Minibinder design against Clostridium ribose 5-phosphate isomerase

The target was ribose 5-phosphate isomerase from Clostridium, and the sequence used may represent just one domain of it.

Target sequence: MFIKNDYEKIIEAICAIKGIREEELVKILEDKNCRYLMFFLMKKYNCLDVNRLNEDFYIKNKRIVTYGIKKAEEKLLINRDFRAMYFKTQKIIEQMK

Starting binder, 86 residues: SEEEKRLEEALDYYLDRLAVSLAGLHKLAKENPELKKEVDALLAEIDAVNKIKVATEADVEKAEKVLTKTQNFLKANGAPVADDDQ

A model of the two together, with the target as the first chain:
Amino acid sequence: MFIKNDYEKIIEAICAIKGIREEELVKILEDKNCRYLMFFLMKKYNCLDVNRLNEDFYIKNKRIVTYGIKKAEEKLLINRDFRAMYFKTQKIIEQMK
Amino acid sequence: SEEEKRLEEALDYYLDRLAVSLAGLHKLAKENPELKKEVDALLAEIDAVNKIKVATEADVEKAEKVLTKTQNFLKANGAPVADDDQ
């Protein structure tokens, strides 16, 4: 039994929804909706960590994160499937203690 | 201005597409030492695009060319290239 921070919970929840194995984390980047949702939730839960993003995803440039958050905000307003994914992911995160 | 906003948005788009490519490049170099020199050269080009502070038309064209070069390299070596034209 171990304690996970919000950064780790967000990644795990997205992997669970998409069937992505832990050793295949970079597949989150390949699906733009997963990538955008990941960045958005990290901002929402105040756990954006540029060093961790560089280590896990090779993302060095904050512009990539900012762009993804902007795209997620737009999709939350106009895309029912993206909103459904957002709420499902949040529910999974809330079930993680 | 509107032109400056369009250039910054275009740069952001290409940076987003290049970010998808980074995992594949690192994996190819790790699994294929003979490709490491070429991968390192591409990573250096991507790094230069990532350092652009204010997008000019020349910078956006450079980012597009680096993206095309990177995607062609990934395809030639059997790595997946994320499809983002939908």

The site on the target comprised the helical residues V26, L29, E30, K32, R35, Y36, R63, I64, Y67 and K70, along with the loop residues Y58, K60 and N61. It mixed basic side chains with aromatic and aliphatic surface. The binder faced it with its first helix, part of its second helix and its C-terminal loop.

All structures and binding effects here came from computation, and none was measured. Each step made one change to the binder and was compared with the baseline, the best design up to that point.

1. D47→E was expected to improve binding. In the binder's second helix, D47 had formed a salt bridge with target K60. The longer glutamate kept the negative charge but only grazed that lysine in this model, while binder V20 gained contact with target R35. The weaker local contact did not explain the gain, which may have come from a small adjustment across the interface. The change was carried into the baseline.

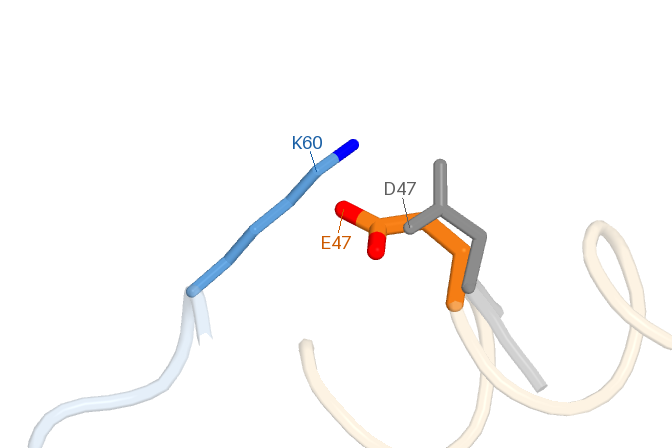
Close-up of D47→E with target K60, showing the old side chain in gray, the new one in orange and target residues in blue. Here and below, any dashes link polar atoms that lie close in one sampled model; only those that persist from model to model count as bonds in the text.

2. All told, the Y13→L variant was predicted to bind more weakly. Tyrosine and leucine at this first-helix position both made only glancing contact with target Y67, so the differences lay elsewhere. Binder V20 and A23 lost their contacts with target R35 and Y58, and binder N50 lost a hydrogen bond to target N61. New backbone hydrogen bonds from binder I52 and K53, and a contact between binder A23 and target E30, apparently did not compensate. Y13 was kept.

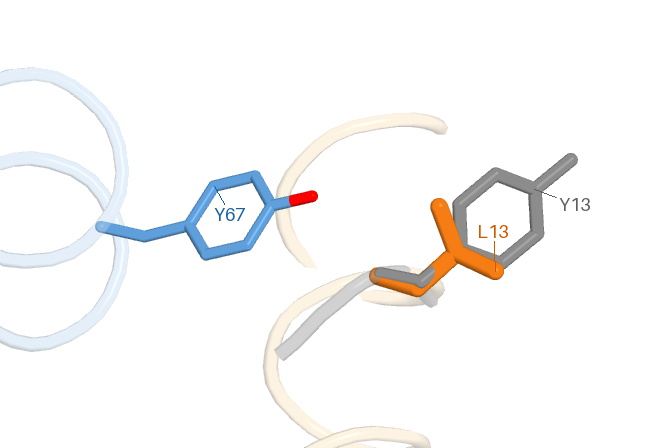
Close-up of Y13→L with target Y67.

3. Computationally, the binder carrying D12→E bound far less favorably than the baseline. From the first helix, D12 had lain against target R63 and Y67 and formed a salt bridge with R63. Glutamate still touched both, but its salt bridge went to target K70 instead. Binder E8 also lost its backbone hydrogen bond to R63, and binder L11 its contact there. Although binder I52, K53 and D85 picked up polar contacts, the extra methylene seemed to unsettle the cluster around that arginine. D12 stayed.

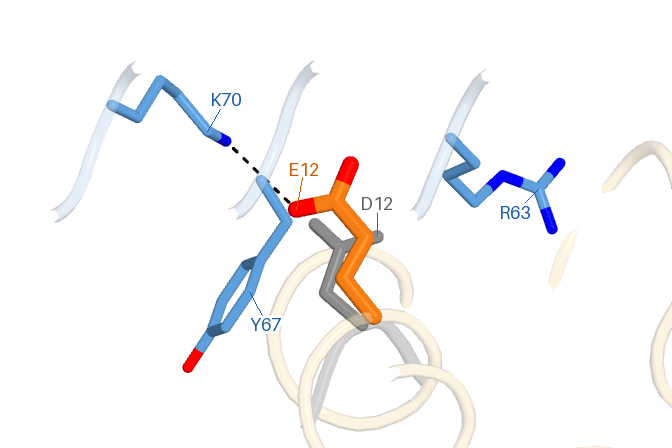
Close-up of D12→E with target R63, Y67 and K70.

4. With A82→D, predicted binding suffered. A82, in the binder's C-terminal loop, had rested against target E30, whereas aspartate found no lasting partner. The contacts of binder V20 with target R35 and binder A23 with target Y58 also disappeared. A small neutral side chain probably sat more easily here, and repulsion between the two acids may have added to the cost. The change was dropped.

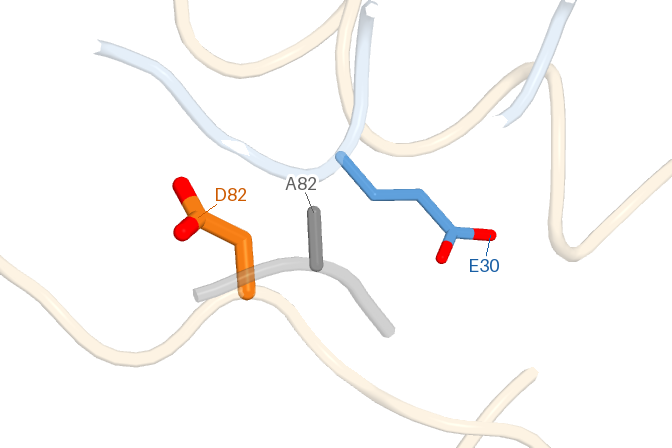
Close-up of A82→D with target E30.

5. Variant E47→R had a much lower predicted affinity than the baseline. E47 had been in light contact with target K60, and with arginine the binder could not be placed reliably on the target, so no new contacts could be read. Both acids had been accommodated at this position, which suggested that a positive charge facing the lysine was the problem. E47 remained.

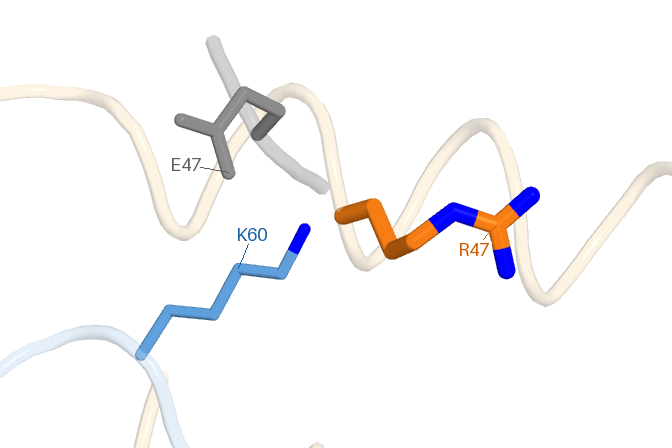
Close-up of E47→R with target K60.

6. D12→R was expected to weaken binding greatly. The change replaced the salt-bridge partner of target R63 with a long cation, close to target Y67 and K70, and the model gave no trustworthy arrangement of the complex. Charge repulsion was a likely contributor. Since glutamate had also fared badly, however, the position appeared to need the short reach of aspartate as well as its charge. The baseline was unchanged.

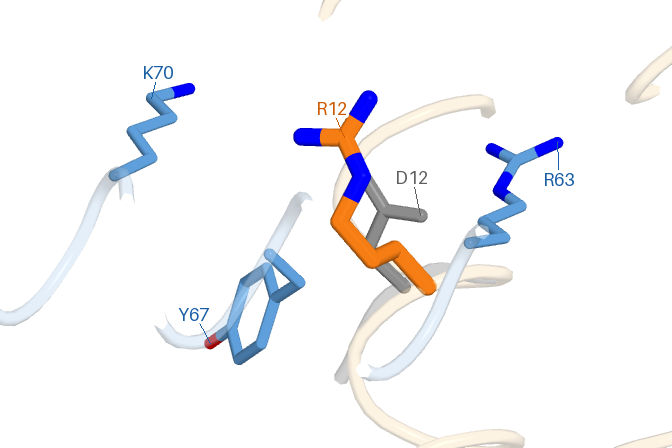
Close-up of D12→R, with the variant laid onto the earlier design's pose and target R63, Y67 and K70 drawn.

7. Overall, the D16→Y variant bound far more weakly in the model. Midway along the first helix, D16 had made a salt bridge with target R35 and a hydrogen bond to target Y36, while nestling against Y36 and Y67. Tyrosine hydrogen-bonded to R35 and leaned on it and on target I64, but the binder shifted. Binder L15 moved from target R63 to N61 and I64, binder A19 left I64, and binder E8 lost its backbone hydrogen bond to R63. A neutral ring evidently could not stand in for the compact carboxylate, and D16 was retained.

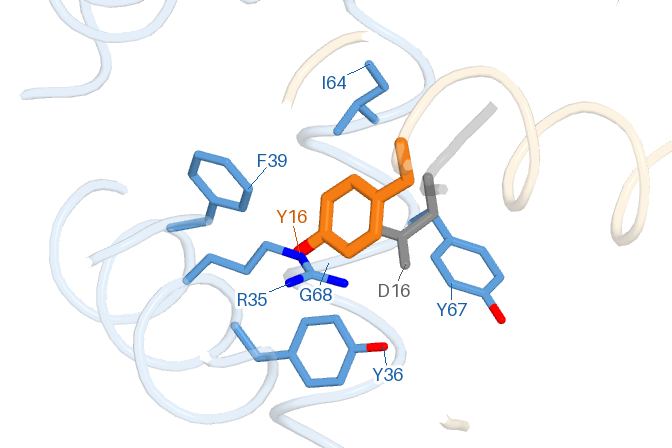
Close-up of D16→Y with target R35, Y36, F39, I64, Y67 and G68.

8. By computation, the binder carrying A82→H compared unfavorably with the baseline. Histidine preserved the loop's contact with target E30, yet binder V20 and A23 again came away from target R35 and Y58. Aspartate had produced the same losses, so charge alone was an unlikely explanation. More probably, the added size of either side chain disturbed how the first helix was seated. Alanine stayed in place.

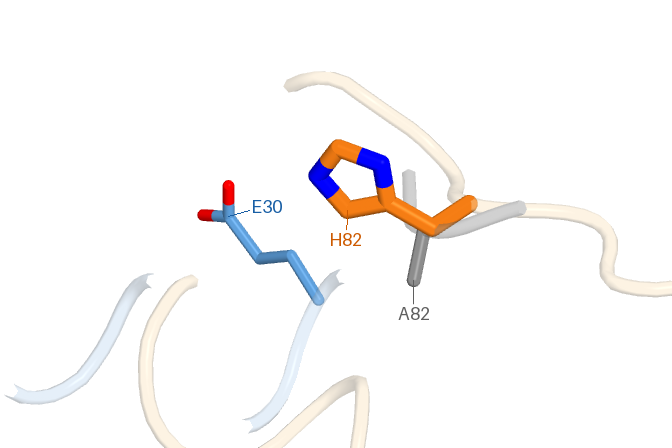
Close-up of A82→H with target E30.

9. As for Q86→G, modelled binding declined. In the baseline, the binder's C-terminal glutamine had hydrogen-bonded to target Y67. Glycine, with no side chain, held no consistent contact with the target, and binder V20 lost touch with target R35. Removing a polar tether and making the tail more flexible could account for the result. The change was not kept.

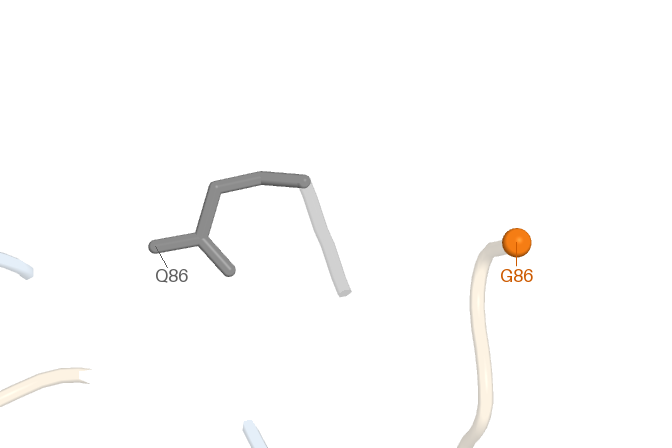
Close-up of Q86→G, with the old binder laid onto the new pose and no target residue close enough to be drawn.

10. For variant H26→D, predicted affinity fell far below the baseline. Binder H26, toward the end of the first helix, had lain against the ring of target Y58. With aspartate, the model could not settle on a dependable binding position. A short charged side chain offers little surface to an aromatic ring and is costly to shield from water, either of which may have mattered. H26 was kept.

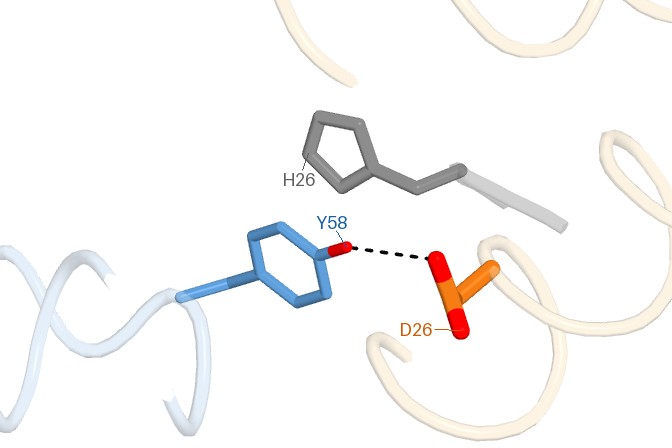
Close-up of H26→D with target Y58.

11. L15→Y was expected to reduce binding sharply. In the first helix, L15 had supplied nonpolar contact to target R63. Tyrosine still touched R63 and also reached target N61, but its neighbors paid for it. Binder E8 lost its salt bridge with R63, binder L11 lost contact with the same arginine, and binder D16 no longer sat against target Y36. The ring was probably too bulky for this closely fitted spot, and leucine remained.

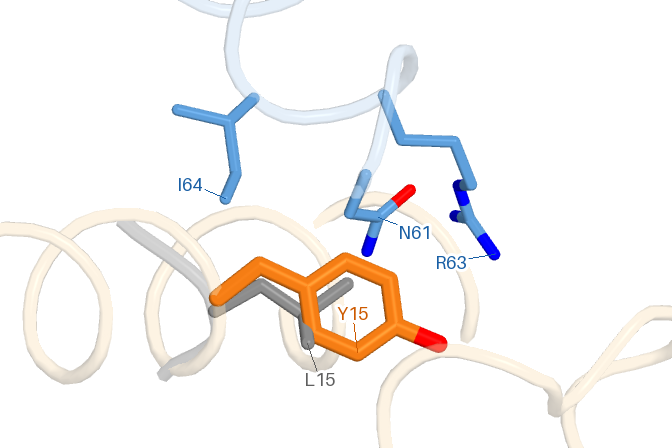
Close-up of L15→Y with target N61, R63 and I64.

12. All told, the P80→A variant was predicted to bind more strongly. P80, in the binder's C-terminal loop, had no persistent contact with the target, and alanine only brushed target E30. So faint a contact hardly explained the gain. Releasing the backbone from proline's ring may have let the loop settle more comfortably. The change joined D47→E in the baseline.

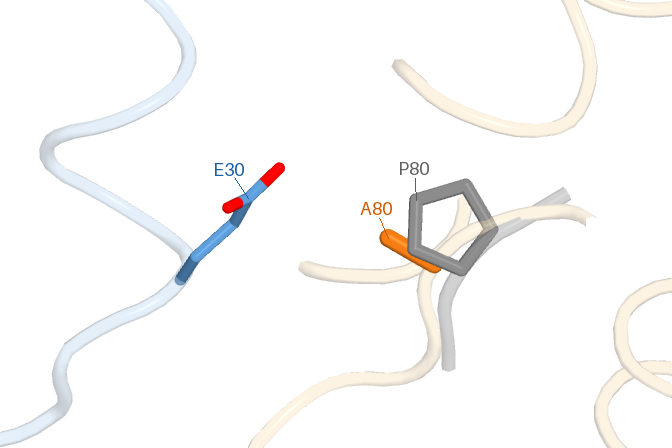
Close-up of P80→A with target E30.

13. In the computed complex, the binder carrying D16→S bound much less favorably than the baseline. Serine kept contact with target Y67 but gave up the salt bridge to target R35 and the hydrogen bond and close fit with target Y36. The binder shifted, bringing its L22 against target K60. A small neutral residue had now cost heavily, as had a large one, which pointed to the carboxylate as the anchor here. D16 stayed.

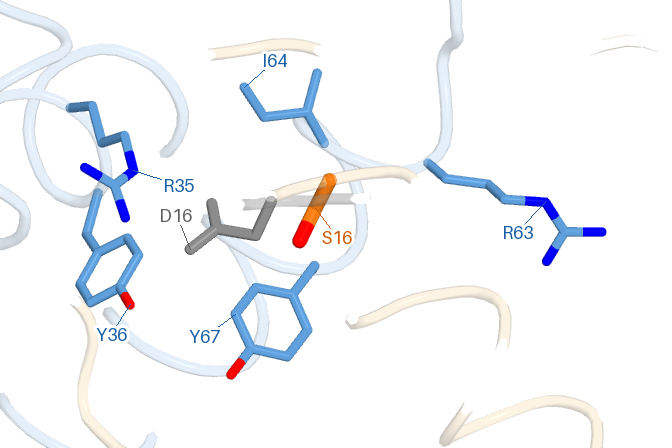
Close-up of D16→S with target R35, Y36, R63, I64 and Y67.

14. With L22→V, predicted binding improved. Both side chains at this first-helix position lay against target Y58, and no other contact was gained or lost. The contacts therefore left the improvement unexplained, though the shorter valine may have fitted the ring more neatly while keeping the patch nonpolar. The change was carried forward alongside D47→E and P80→A.

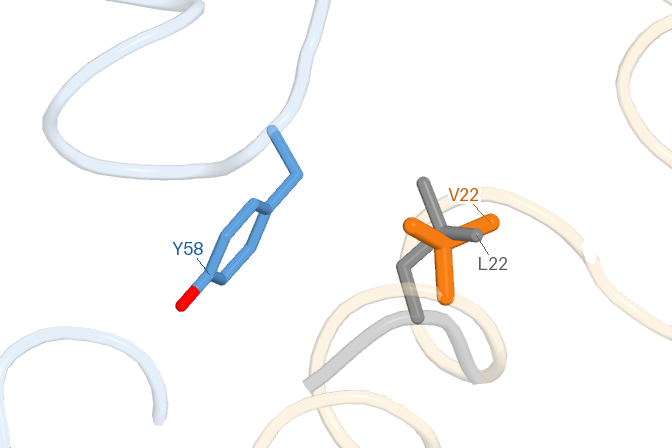
Close-up of L22→V with target Y58.

15. Variant D85→N had about the same predicted affinity as the baseline. Near the binder's C-terminus, D85 had formed a salt bridge with target K32, and the neutral amide merely skimmed that lysine. The ion pair seemed to contribute little, perhaps because water competes well for charges on a mobile tail. With no clear gain, D85 was retained.

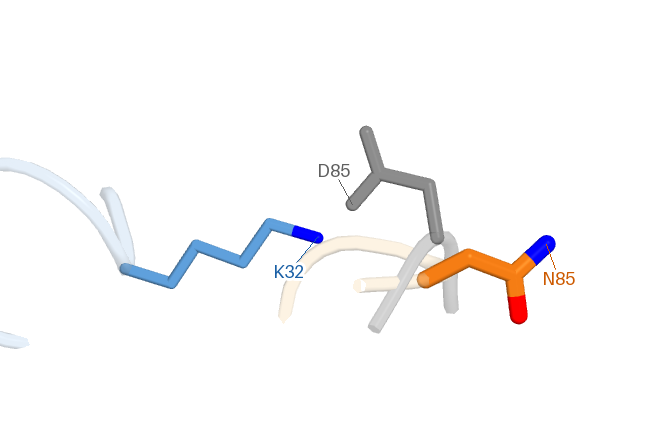
Close-up of D85→N with target K32.

16. K53→P was expected to leave binding much as it was. This residue lay in the loop after the binder's second helix, where lysine and proline each had only marginal contact with target R63. Neither removing the positive charge nor stiffening the backbone appeared to matter much. The baseline kept its lysine.

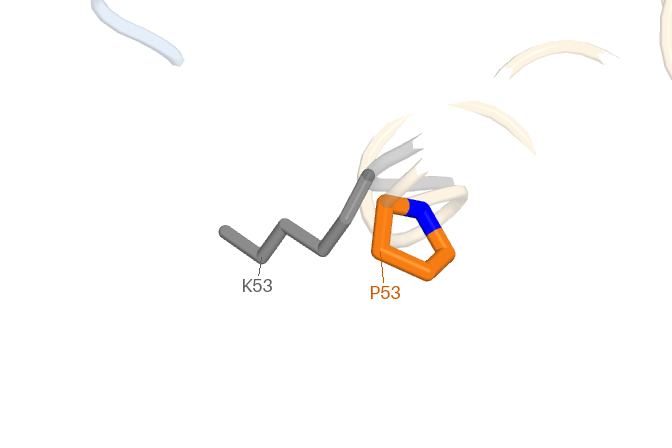
Close-up of K53→P, with no target residue close enough to be drawn.

17. On balance, the D83→N variant bound no differently in the model. D83, in the binder's C-terminal loop, had only just reached target E30, and asparagine made no sustained contact. Removing an acid near another acid might have relieved repulsion, but the two were probably too loosely associated for that to count. The change was not adopted.

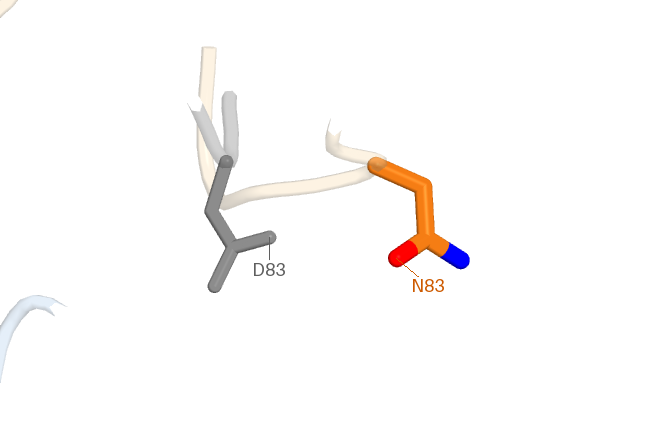
Close-up of D83→N, with the old binder laid onto the new pose and no target residue close enough to be drawn.

18. Computationally, the binder carrying D83→Y bound comparably to the baseline. Tyrosine gave up the faint contact with target E30 and found no stable replacement. Binder V20 lost contact with target R35, but binder R17 also moved away from that like-charged residue, and the effects may have offset each other. Together with the asparagine result, this suggested a tolerant position at the edge of the interface. D83 remained.

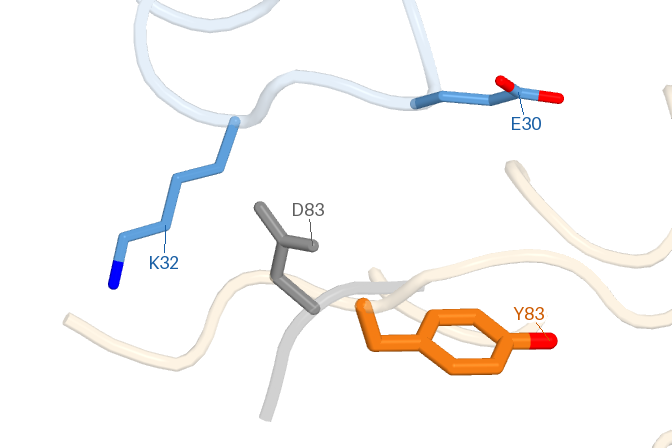
Close-up of D83→Y with target E30 and K32.

The best design overall was the one reached at step 14, carrying D47→E + P80→A + L22→V. It was predicted to bind far better than the starting binder, and its interface was modelled with confidence. In that model, binder E47 formed a salt bridge with target K60.

Final sequence: SEEEKRLEEALDYYLDRLAVSVAGLHKLAKENPELKKEVDALLAEIEAVNKIKVATEADVEKAEKVLTKTQNFLKANGAAVADDDQ

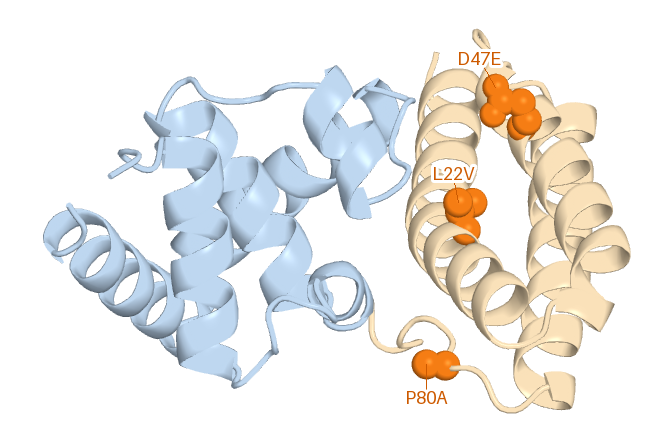
The whole final complex, with the target in pale blue, the binder in pale orange and the side chains that differ from the start as orange spheres.

For this target, the predictions favored a helix presenting short acids to the two arginines. Binder D12 paired with target R63, and binder D16 paired with target R35 while hydrogen-bonding to Y36. Every replacement tried at either position carried a large predicted cost. Binder E8, L11 and L15 completed the cluster around R63, with leucine preferred to tyrosine at 15.

Farther along the helix, the models favored compact nonpolar contacts. Binder A19 met target I64, binder V20 met target L29, E30 and R35, and binder A23 met target V26, although these positions were not varied. Target Y58 was best served by valine at binder position 22 and histidine at 26. In the second helix, an acid at 47, preferably glutamate, suited target K60, while binder N50 hydrogen-bonded to target N61. Around the edges, the predictions preferred tyrosine at binder position 13, alanine at 80 and 82, and glutamine at 86, and were largely indifferent to the changes tried at 53, 83 and 85.

The predictions argued against arginine facing target K60 or R63, lengthening binder D12, neutralizing binder D16, putting aspartate at binder position 26, and adding bulk at binder positions 15 or 82.